# Side-chain swaps in a minibinder against lumazine synthase

The target is bacterial 6,7-dimethyl-8-ribityllumazine synthase.

Target sequence: MSNVVKNAGKRKAGGGRSKRSLPPFQSQVLEWKGKTHGAGFRFGIIVSRFNQSITDPLLKGALRVLGEQGVGPEDIEVVKVPGAFEIPGAAKKLGLLGRFHALICLGAVIQGETPHFHYISTEVSRGIGQLSLELGLPVIFGVLTTDSMEQAIARSGNEINKGAEAALAAIETAHLYRTLK

Starting binder sequence: SEEFERTYERYKEELEEALSRLTKDPEVARKYRKEFEMYGFIARYPGEDLSSAKEFIEEVRRLAQ

In silico complex, binder last:
């Protein structure tokens, strides 16, 4: 592997400079990292309407992070689906359009009186993961799978928000994928 | 609503005034406008308002000092 670090800025691409022995254990492993600024990327968001009291705050958290990182509304497309089970299929439809640098999947599956919690949680997680591999595209899992409504509320707030975390992961992974080409 | 849109347009004018004092670089100004537009878009959801947009204008004003 090359010891070249590529930057999006005006700096030189990381070097073909030869070298010298490096000190032990410092800077000797090539690391690839994403960046957090979002200008120049397009994002698709798939959000379920079921549990809207949770998924609306998730979407707002994601949009806030995207805006903070320089992504405008014109570079975001939002698709709403009835429930979390429909997320992987809609994400596939968006991914196949070929215009997104990452997809963000937002939903809430809350354990309670539904006898299908584990099945839905498992199938949504599996479908999103498989789709990301199939497309070679970041498809970020921002679906809450919680034991209670209180846990879902705690992770969809102003300070702790899974949607905000998913948006940041989407930006970082989009940068990383662009770099690893 | 008409009152929402009127407030939003007033805030856009306040943002432009603040940006003119912050920077002469069009690309920097465009970045701040995009973030402001996101707060306007978010404000259209039920239970939201333009408070984040207003807070953002105040942040830009502080940066411009």
């Amino acid at each position: 592997m090359s010891n070249v670090v590529k930057n999006a800025g005006k700096r030189k691409a990381g070097g073909g400079r030869s070298k010298r022995s490096l000190p032990p254990f410092q800077s000797q492993v090539l690391e690839w990292k994403g960046k957090t600024h979002g200008a120049g990327f397009r994002f698709g968001i798939i959000v379920s309407r079921f549990n809207q009291s949770i998924t609306d705050p998730l979407l707002k958290g994601a949009l806030r992070v995207l805006g903070e990182q320089g992504v405008g509304p014109e570079d975001i497309e939002v698709v709403k689906v009835p429930g979390a089970f429909e997320i992987p299929g809609a994400a596939k439809k968006l991914g196949l359009l070929g215009r997104f640098h990452a997809l963000i999947c937002l939903g809430a599956v809350i354990q309670g009186e539904t006898p299908h919690f584990h099945y839905i949680s498992t199938e949504v997680s599996r479908g999103i993961g498989q789709l990301s591999l199939e497309l070679g595209l970041p498809v970020i899992f921002g679906v809450l799978t919680t034991d209670s409504m209180e846990q879902a509320i705690a992770r969809s707030g102003n300070e702790i928000n899974k949607g905000a975390e998913a948006a940041l992961a989407a930006i970082e992974t989009a940068h990383l994928y662009r770099t690893l080409k | 609503s008409e009152e929402f849109e009127r407030t939003y347009e007033r805030y856009k004018e306040e943002l432009e005034e603040a940006l003119s004092r912050l920077t002469k670089d069009p690309e920097v100004a465009r970045k701040y406008r995009k973030e402001f537009e996101m707060y306007g878009f978010i404000a259209r959801y039920p239970g939201e308002d333009l408070s984040s947009a207003k807070e953002f204008i105040e942040e830009v004003r502080r940066l411009a000092q």

All structures and binding changes here come from a computational model judging predicted interfaces, not from measurement.

## Mutant 1: Lys34Glu

Following Lys34Glu, the binder is predicted to hold the target less tightly than the starting design, which serves as the current lead. In the lead, Lys34 sits on the binder's second helix, rests against target Gly72 and forms salt bridges with target Glu74 and Asp75.

The mutant has no reliable modelled placement on the target, so its contacts are unknown. Charge repulsion is a likely contributor, since the swap puts an acid beside an acidic loop.

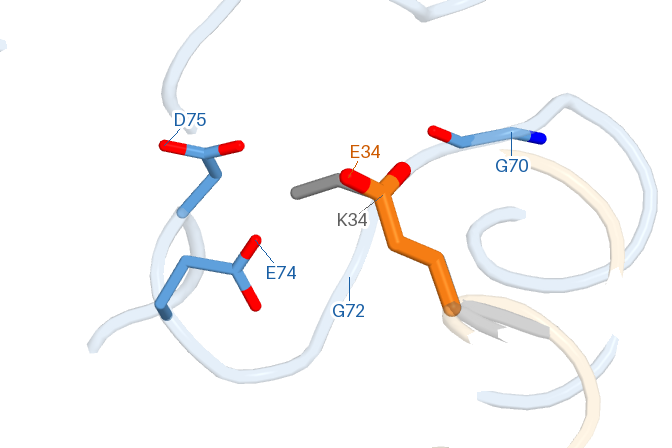
Lys34Glu overlaid on the lead's pose, with the old side chain in gray, the new one in orange and target Gly70, Gly72, Glu74 and Asp75 in blue. The close-ups each come from a single predicted structure, whose polar contacts are dashed; the text follows the consensus of the predictions, so the two can differ.

## Mutant 2: Lys34Arg

Lys34Arg registers as a predicted regression from the current lead. Arginine keeps the positive charge that lysine offers to target Glu74 and Asp75, yet the model cannot settle on a bound arrangement.

Charge alone therefore seems insufficient here. Arginine ends in a broad, flat group that may suit this loop less well than lysine's compact amine.

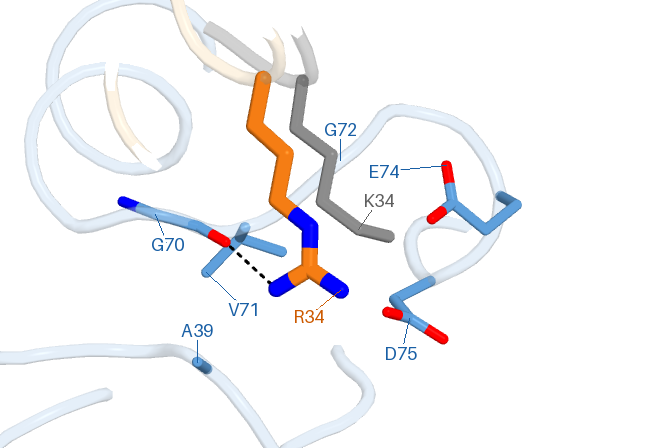
Lys34Arg beside target Gly70, Val71, Gly72, Glu74 and Asp75.

## Mutant 3: Glu48Asp

Versus the current lead, Glu48Asp is expected to bind worse. Binder Glu48 lies in the loop after the second helix, where it leans on target Lys60 and pairs with its charge.

Aspartate is also negative but is one carbon shorter. The mutant's position on the target is uncertain, so it is only an inference that the shorter acid struggles to reach Lys60.

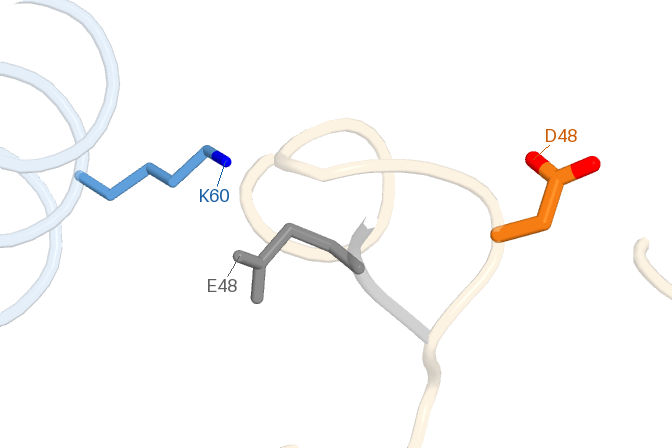
Glu48Asp overlaid on the lead's pose, next to target Lys60.

## Mutant 4: Lys34Arg and Glu35Ala

Modelled binding deteriorates after Lys34Arg and Glu35Ala together. In the lead, binder Lys34 engages the target's acidic loop, while its neighbour Glu35 lies against Gly67 and Glu68 on a target helix.

Alanine removes an acid near target Glu68, but also most of the side chain. No dependable complex emerges, and because Lys34Arg already fares worse alone, the alanine's own effect is unclear.

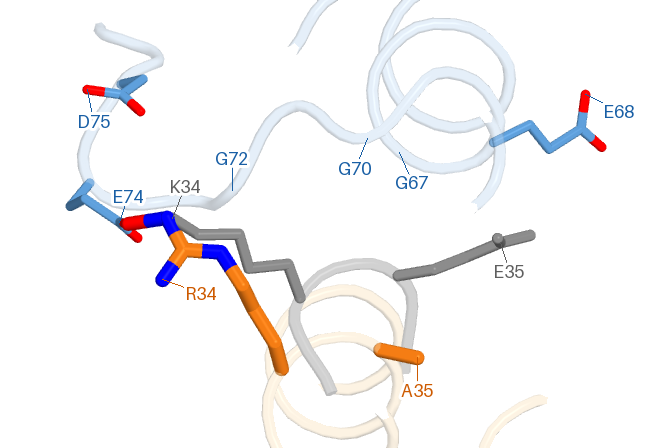
Lys34Arg and Glu35Ala with target Gly67, Glu68, Gly72, Glu74 and Asp75.

## Mutant 5: Ile42Glu

With Ile42Glu, the binder is expected to grip the target less tightly. Ile42, on the binder's second helix, nestles against target Leu63 and Arg64.

Glutamate could in principle pair with that arginine, but the prediction offers no trustworthy structure to show it. The position probably depends on a well-fitted nonpolar side chain, and burying a charge against leucine is generally costly.

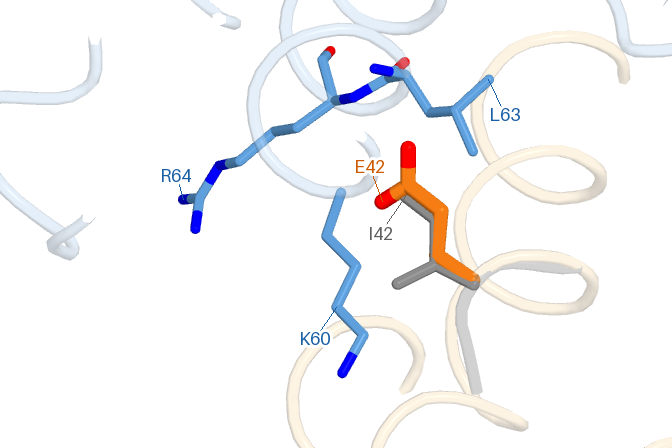
Ile42Glu superimposed on the lead's pose, facing target Lys60, Leu63 and Arg64.

## Mutant 6: Ile42Trp

Ile42Trp comes out as a computed step back from the current lead. Tryptophan keeps the position largely hydrophobic, but replaces a compact branched side chain with a large, rigid double ring.

How this mutant would dock is unresolved. The space that isoleucine fills against target Leu63 and Arg64 may be too small for the ring, suggesting that shape matters alongside hydrophobicity.

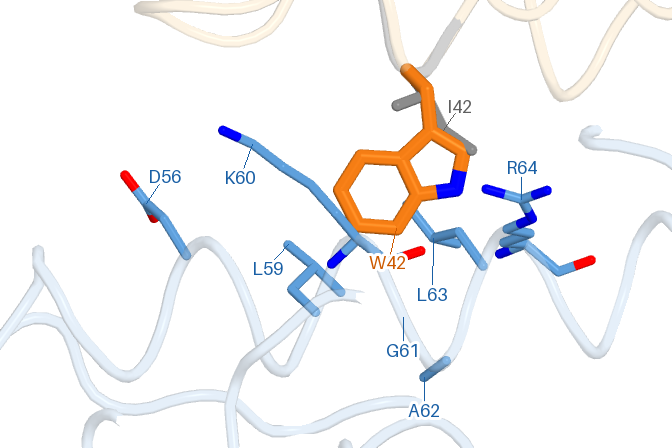
Ile42Trp superimposed on the lead's pose, near target Asp56, Leu59, Lys60, Leu63 and Arg64.

## Mutant 7: Tyr39Glu

Compared with the current lead, Tyr39Glu is predicted to bind worse. Tyr39, also on the binder's second helix, only grazes target Arg64 and Glu68.

The mutant cannot be placed with confidence, and such faint original contacts do not explain the loss. One possibility is that extra negative charge is unwelcome near target Glu68.

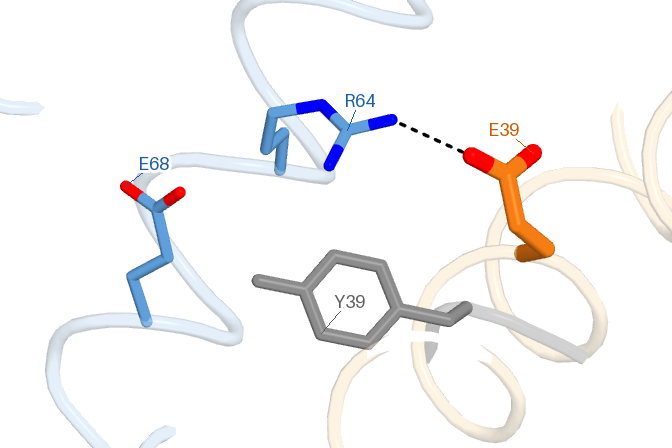
Tyr39Glu with target Arg64 and Glu68.

## Mutant 8: Ile42Ala

Predicted binding weakens after Ile42Ala. Trimming the side chain to a methyl group removes most of the surface that meets target Leu63 and Arg64, and the model finds no convincing fit.

Charged, larger and smaller replacements have now all fallen behind. Together they suggest that binder position 42 needs a nonpolar side chain of about isoleucine's size.

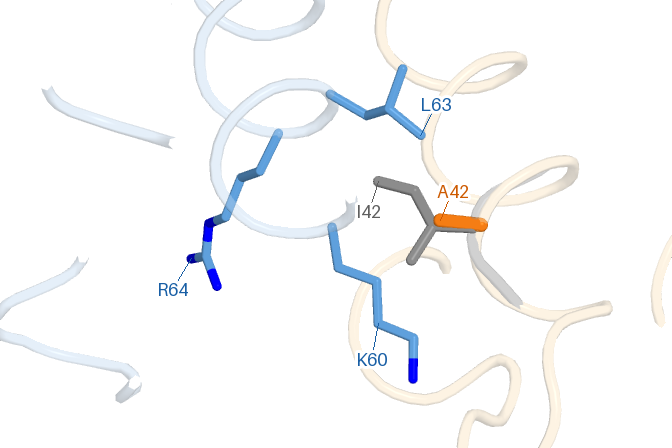
Ile42Ala laid over the lead's pose, with target Lys60, Leu63 and Arg64.

## Mutant 9: Lys34Leu and Phe41Tyr

Following Lys34Leu and Phe41Tyr, the binder is predicted to attach less tightly. Leucine cannot form the salt bridges that binder Lys34 makes with target Glu74 and Asp75. Further along the same helix, tyrosine adds a hydroxyl to a ring that rests on target Leu63.

Either swap could hurt, through lost charge pairing or a polar group in a greasy patch. With no reliable complex and neither swap tested alone, the blame cannot be divided.

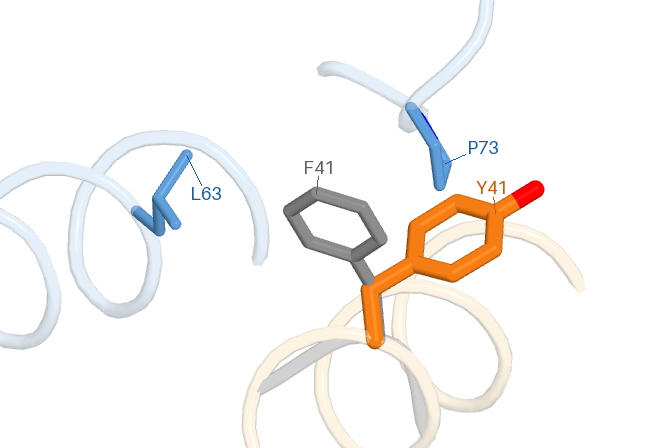
Phe41Tyr laid over the lead's pose, beside target Leu63 and Pro73.

## Mutant 10: Met38Ser

Met38Ser is a predicted regression from the current lead. Met38 reaches from the binder's second helix to where several target elements meet: Leu63 and Gly67 on the helix, Gly72 and Pro73 in the loop, and Ile76 on a strand.

A long, flexible, nonpolar side chain suits such an irregular hollow. Small, polar serine presumably leaves it empty, although the mutant's docking is too uncertain to confirm this.

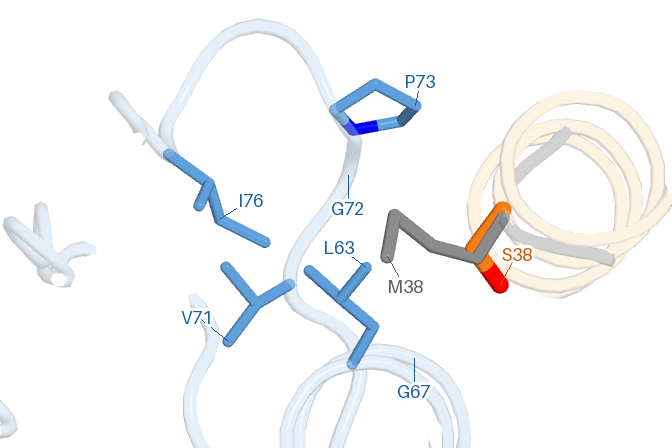
Met38Ser overlaid on the lead's pose, among target Leu63, Gly67, Gly72, Pro73 and Ile76.

## Mutant 11: Glu35Gln and Tyr39Leu

Versus the current lead, the mutant with Glu35Gln and Tyr39Leu is predicted to bind far better. Binder Gln35 lies against target Gly67 and Glu68, just as glutamate does. Leu39 makes no lasting target contact, where tyrosine brushes Arg64 and Glu68. Binder Lys34 also loses its salt bridge to target Asp75.

These contacts do not account for so large a gain. Glutamine may relieve repulsion from target Glu68 while preserving the fit, and leucine may steady the binder's helix, but neither swap is isolated. Both are carried forward in the new lead.

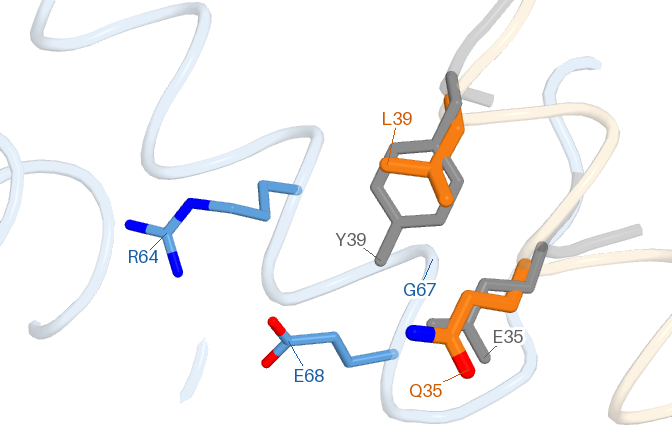
Glu35Gln and Tyr39Leu opposite target Arg64, Gly67 and Glu68.

## Mutant 12: Lys34Arg

Computed binding deteriorates when Lys34Arg is made in the new lead. Here binder Lys34 touches target Gly70 and Gly72 and pairs with Glu74. Arginine keeps the Gly72 and Glu74 contacts, hydrogen-bonds to the backbone of Gly70 and adds a salt bridge to Asp75.

The contacts look richer, so they leave the result unexplained. Ordering the larger side chain and stripping away its water may cost more than the new bonds return. Lysine stays.

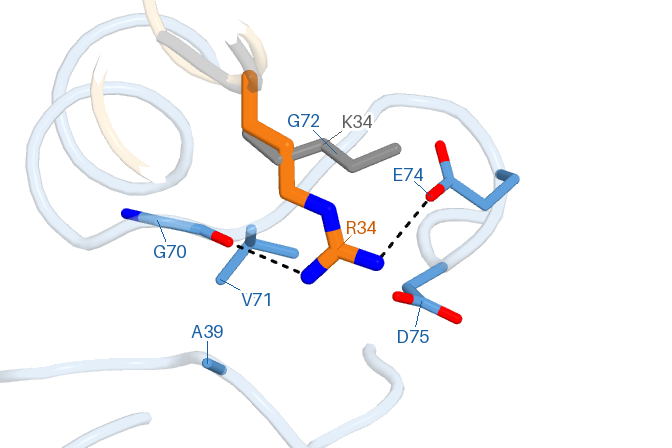
Lys34Arg against target Gly70, Val71, Gly72, Glu74 and Asp75.

## Mutant 13: Ser52Glu

Following Ser52Glu, the binder is expected to hold the target more tightly. Ser52, on the binder's third helix, has no persistent contact with the target, whereas glutamate forms a salt bridge with target Arg64.

The longer, negative side chain probably helps by reaching a positive charge that serine cannot. Glu52 joins Gln35 and Leu39 in the current lead.

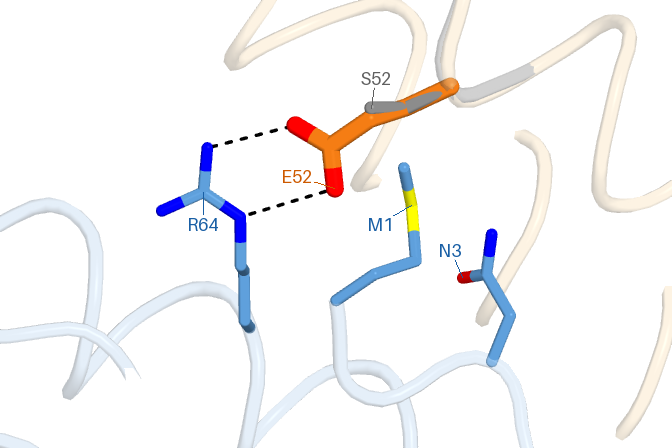
Ser52Glu with target Met1, Asn3 and Arg64, the previous binder overlaid on the new pose.

## Mutant 14: Glu48Asp

Glu48Asp amounts to a large predicted regression from the current lead. In this lead, binder Glu48 lies along target Lys60 and forms salt bridges with Lys60 and Arg64. Aspartate sustains none of these contacts.

The losses also spread: binder Lys31 parts from target Gln69, and binder Lys34 from target Gly70 and Gly72. Glutamate's extra reach thus appears to help seat the whole binder, consistent with mutant 3, and Glu48 is kept.

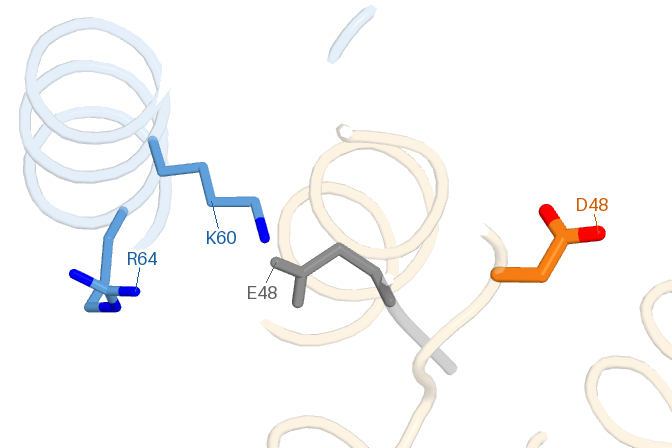
Glu48Asp beside target Lys60 and Arg64.

## Mutant 15: Tyr45Leu and Glu59Phe

Against the current lead, the mutant with Tyr45Leu and Glu59Phe is modelled to bind about equally well. Tyr45, late in the binder's second helix, presses on target Leu59 and Lys60, while leucine only skims target Leu59 and Leu63. Binder position 59, on the third helix, makes no stable target contact with either side chain.

Elsewhere, binder Glu52 gains a salt bridge to target Lys60, and binder Lys31 loses touch with target Gln69. Gains and losses may cancel, and neither swap is carried forward.

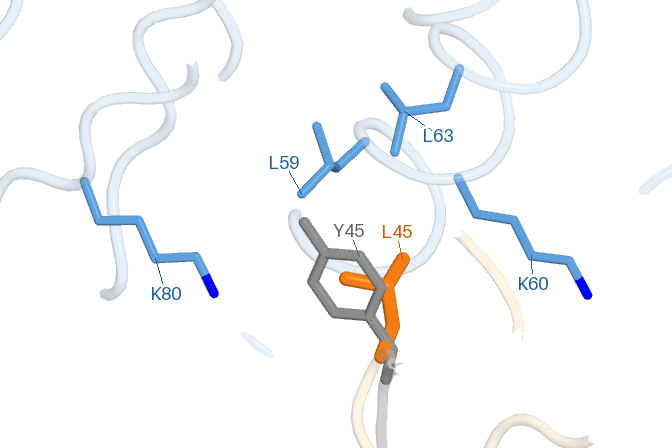
Tyr45Leu with target Leu59, Lys60, Leu63 and Lys80.

## Mutant 16: Pro46Phe

Predicted binding improves after Pro46Phe. At the end of the binder's second helix, Pro46 makes only glancing contact with target Lys60. Phenylalanine spreads across target Asp56, Leu59 and Lys60.

Binder Tyr45 also gains contact with target Lys80, while binder Glu48 stops lying against Lys60 but keeps that salt bridge. The ring likely helps by covering Leu59 and the hydrocarbon stem of Lys60 on the target helix. Phe46 is kept.

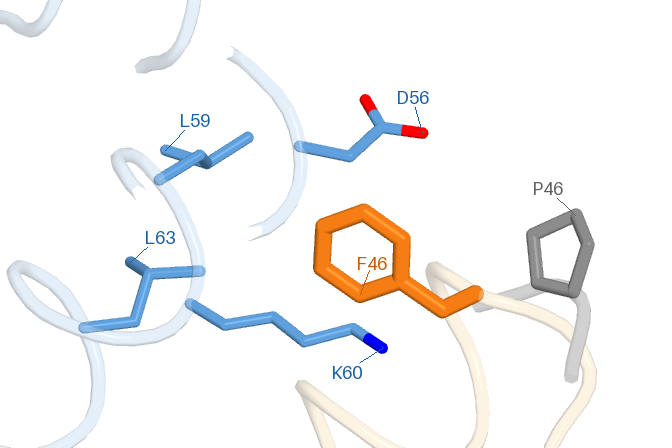
Pro46Phe against target Asp56, Leu59, Lys60 and Leu63.

## The final design

The best design overall is mutant 16, which carries Glu35Gln, Tyr39Leu, Pro46Phe and Ser52Glu. It is predicted to bind far better than the starting design, and its interface is modelled with confidence.

Final binder sequence: SEEFERTYERYKEELEEALSRLTKDPEVARKYRKQFEMLGFIARYFGEDLSEAKEFIEEVRRLAQ

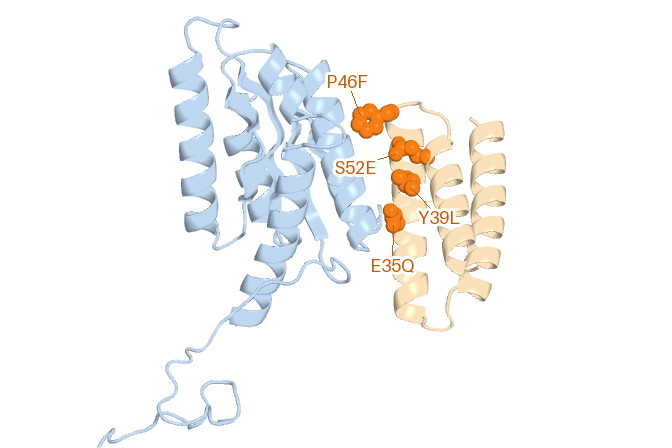
The whole final complex, with the target in pale blue, the binder in pale orange and the side chains that differ from the start as orange spheres.

## What this target wants from a binder

The predictions favor a helix that presents a fitted nonpolar face to target Leu63. Binder Met38, Phe41 and Ile42 supply it, with a long flexible chain at 38, an aromatic ring at 41 and a medium branched chain at 42. Phe46 extends that face over target Leu59 and Lys60, next to binder Tyr45, which seems more tolerant of change.

Around this core, the model prefers complementary charges of suitable length and shape. These are lysine at binder position 34 for target Glu74, and glutamates at 48 and 52 for target Lys60 and Arg64. Near target Glu68 it favors the binder's neutral Gln35 and Leu39, though the evidence supports them only as a pair.

The predictions argue against shrinking binder Met38 to serine, changing the size or charge of Ile42, and placing glutamate at 39. They also caution against assuming that conservative swaps are safe: Lys34Arg and Glu48Asp preserve charge, yet each lowers predicted binding in both backgrounds tested.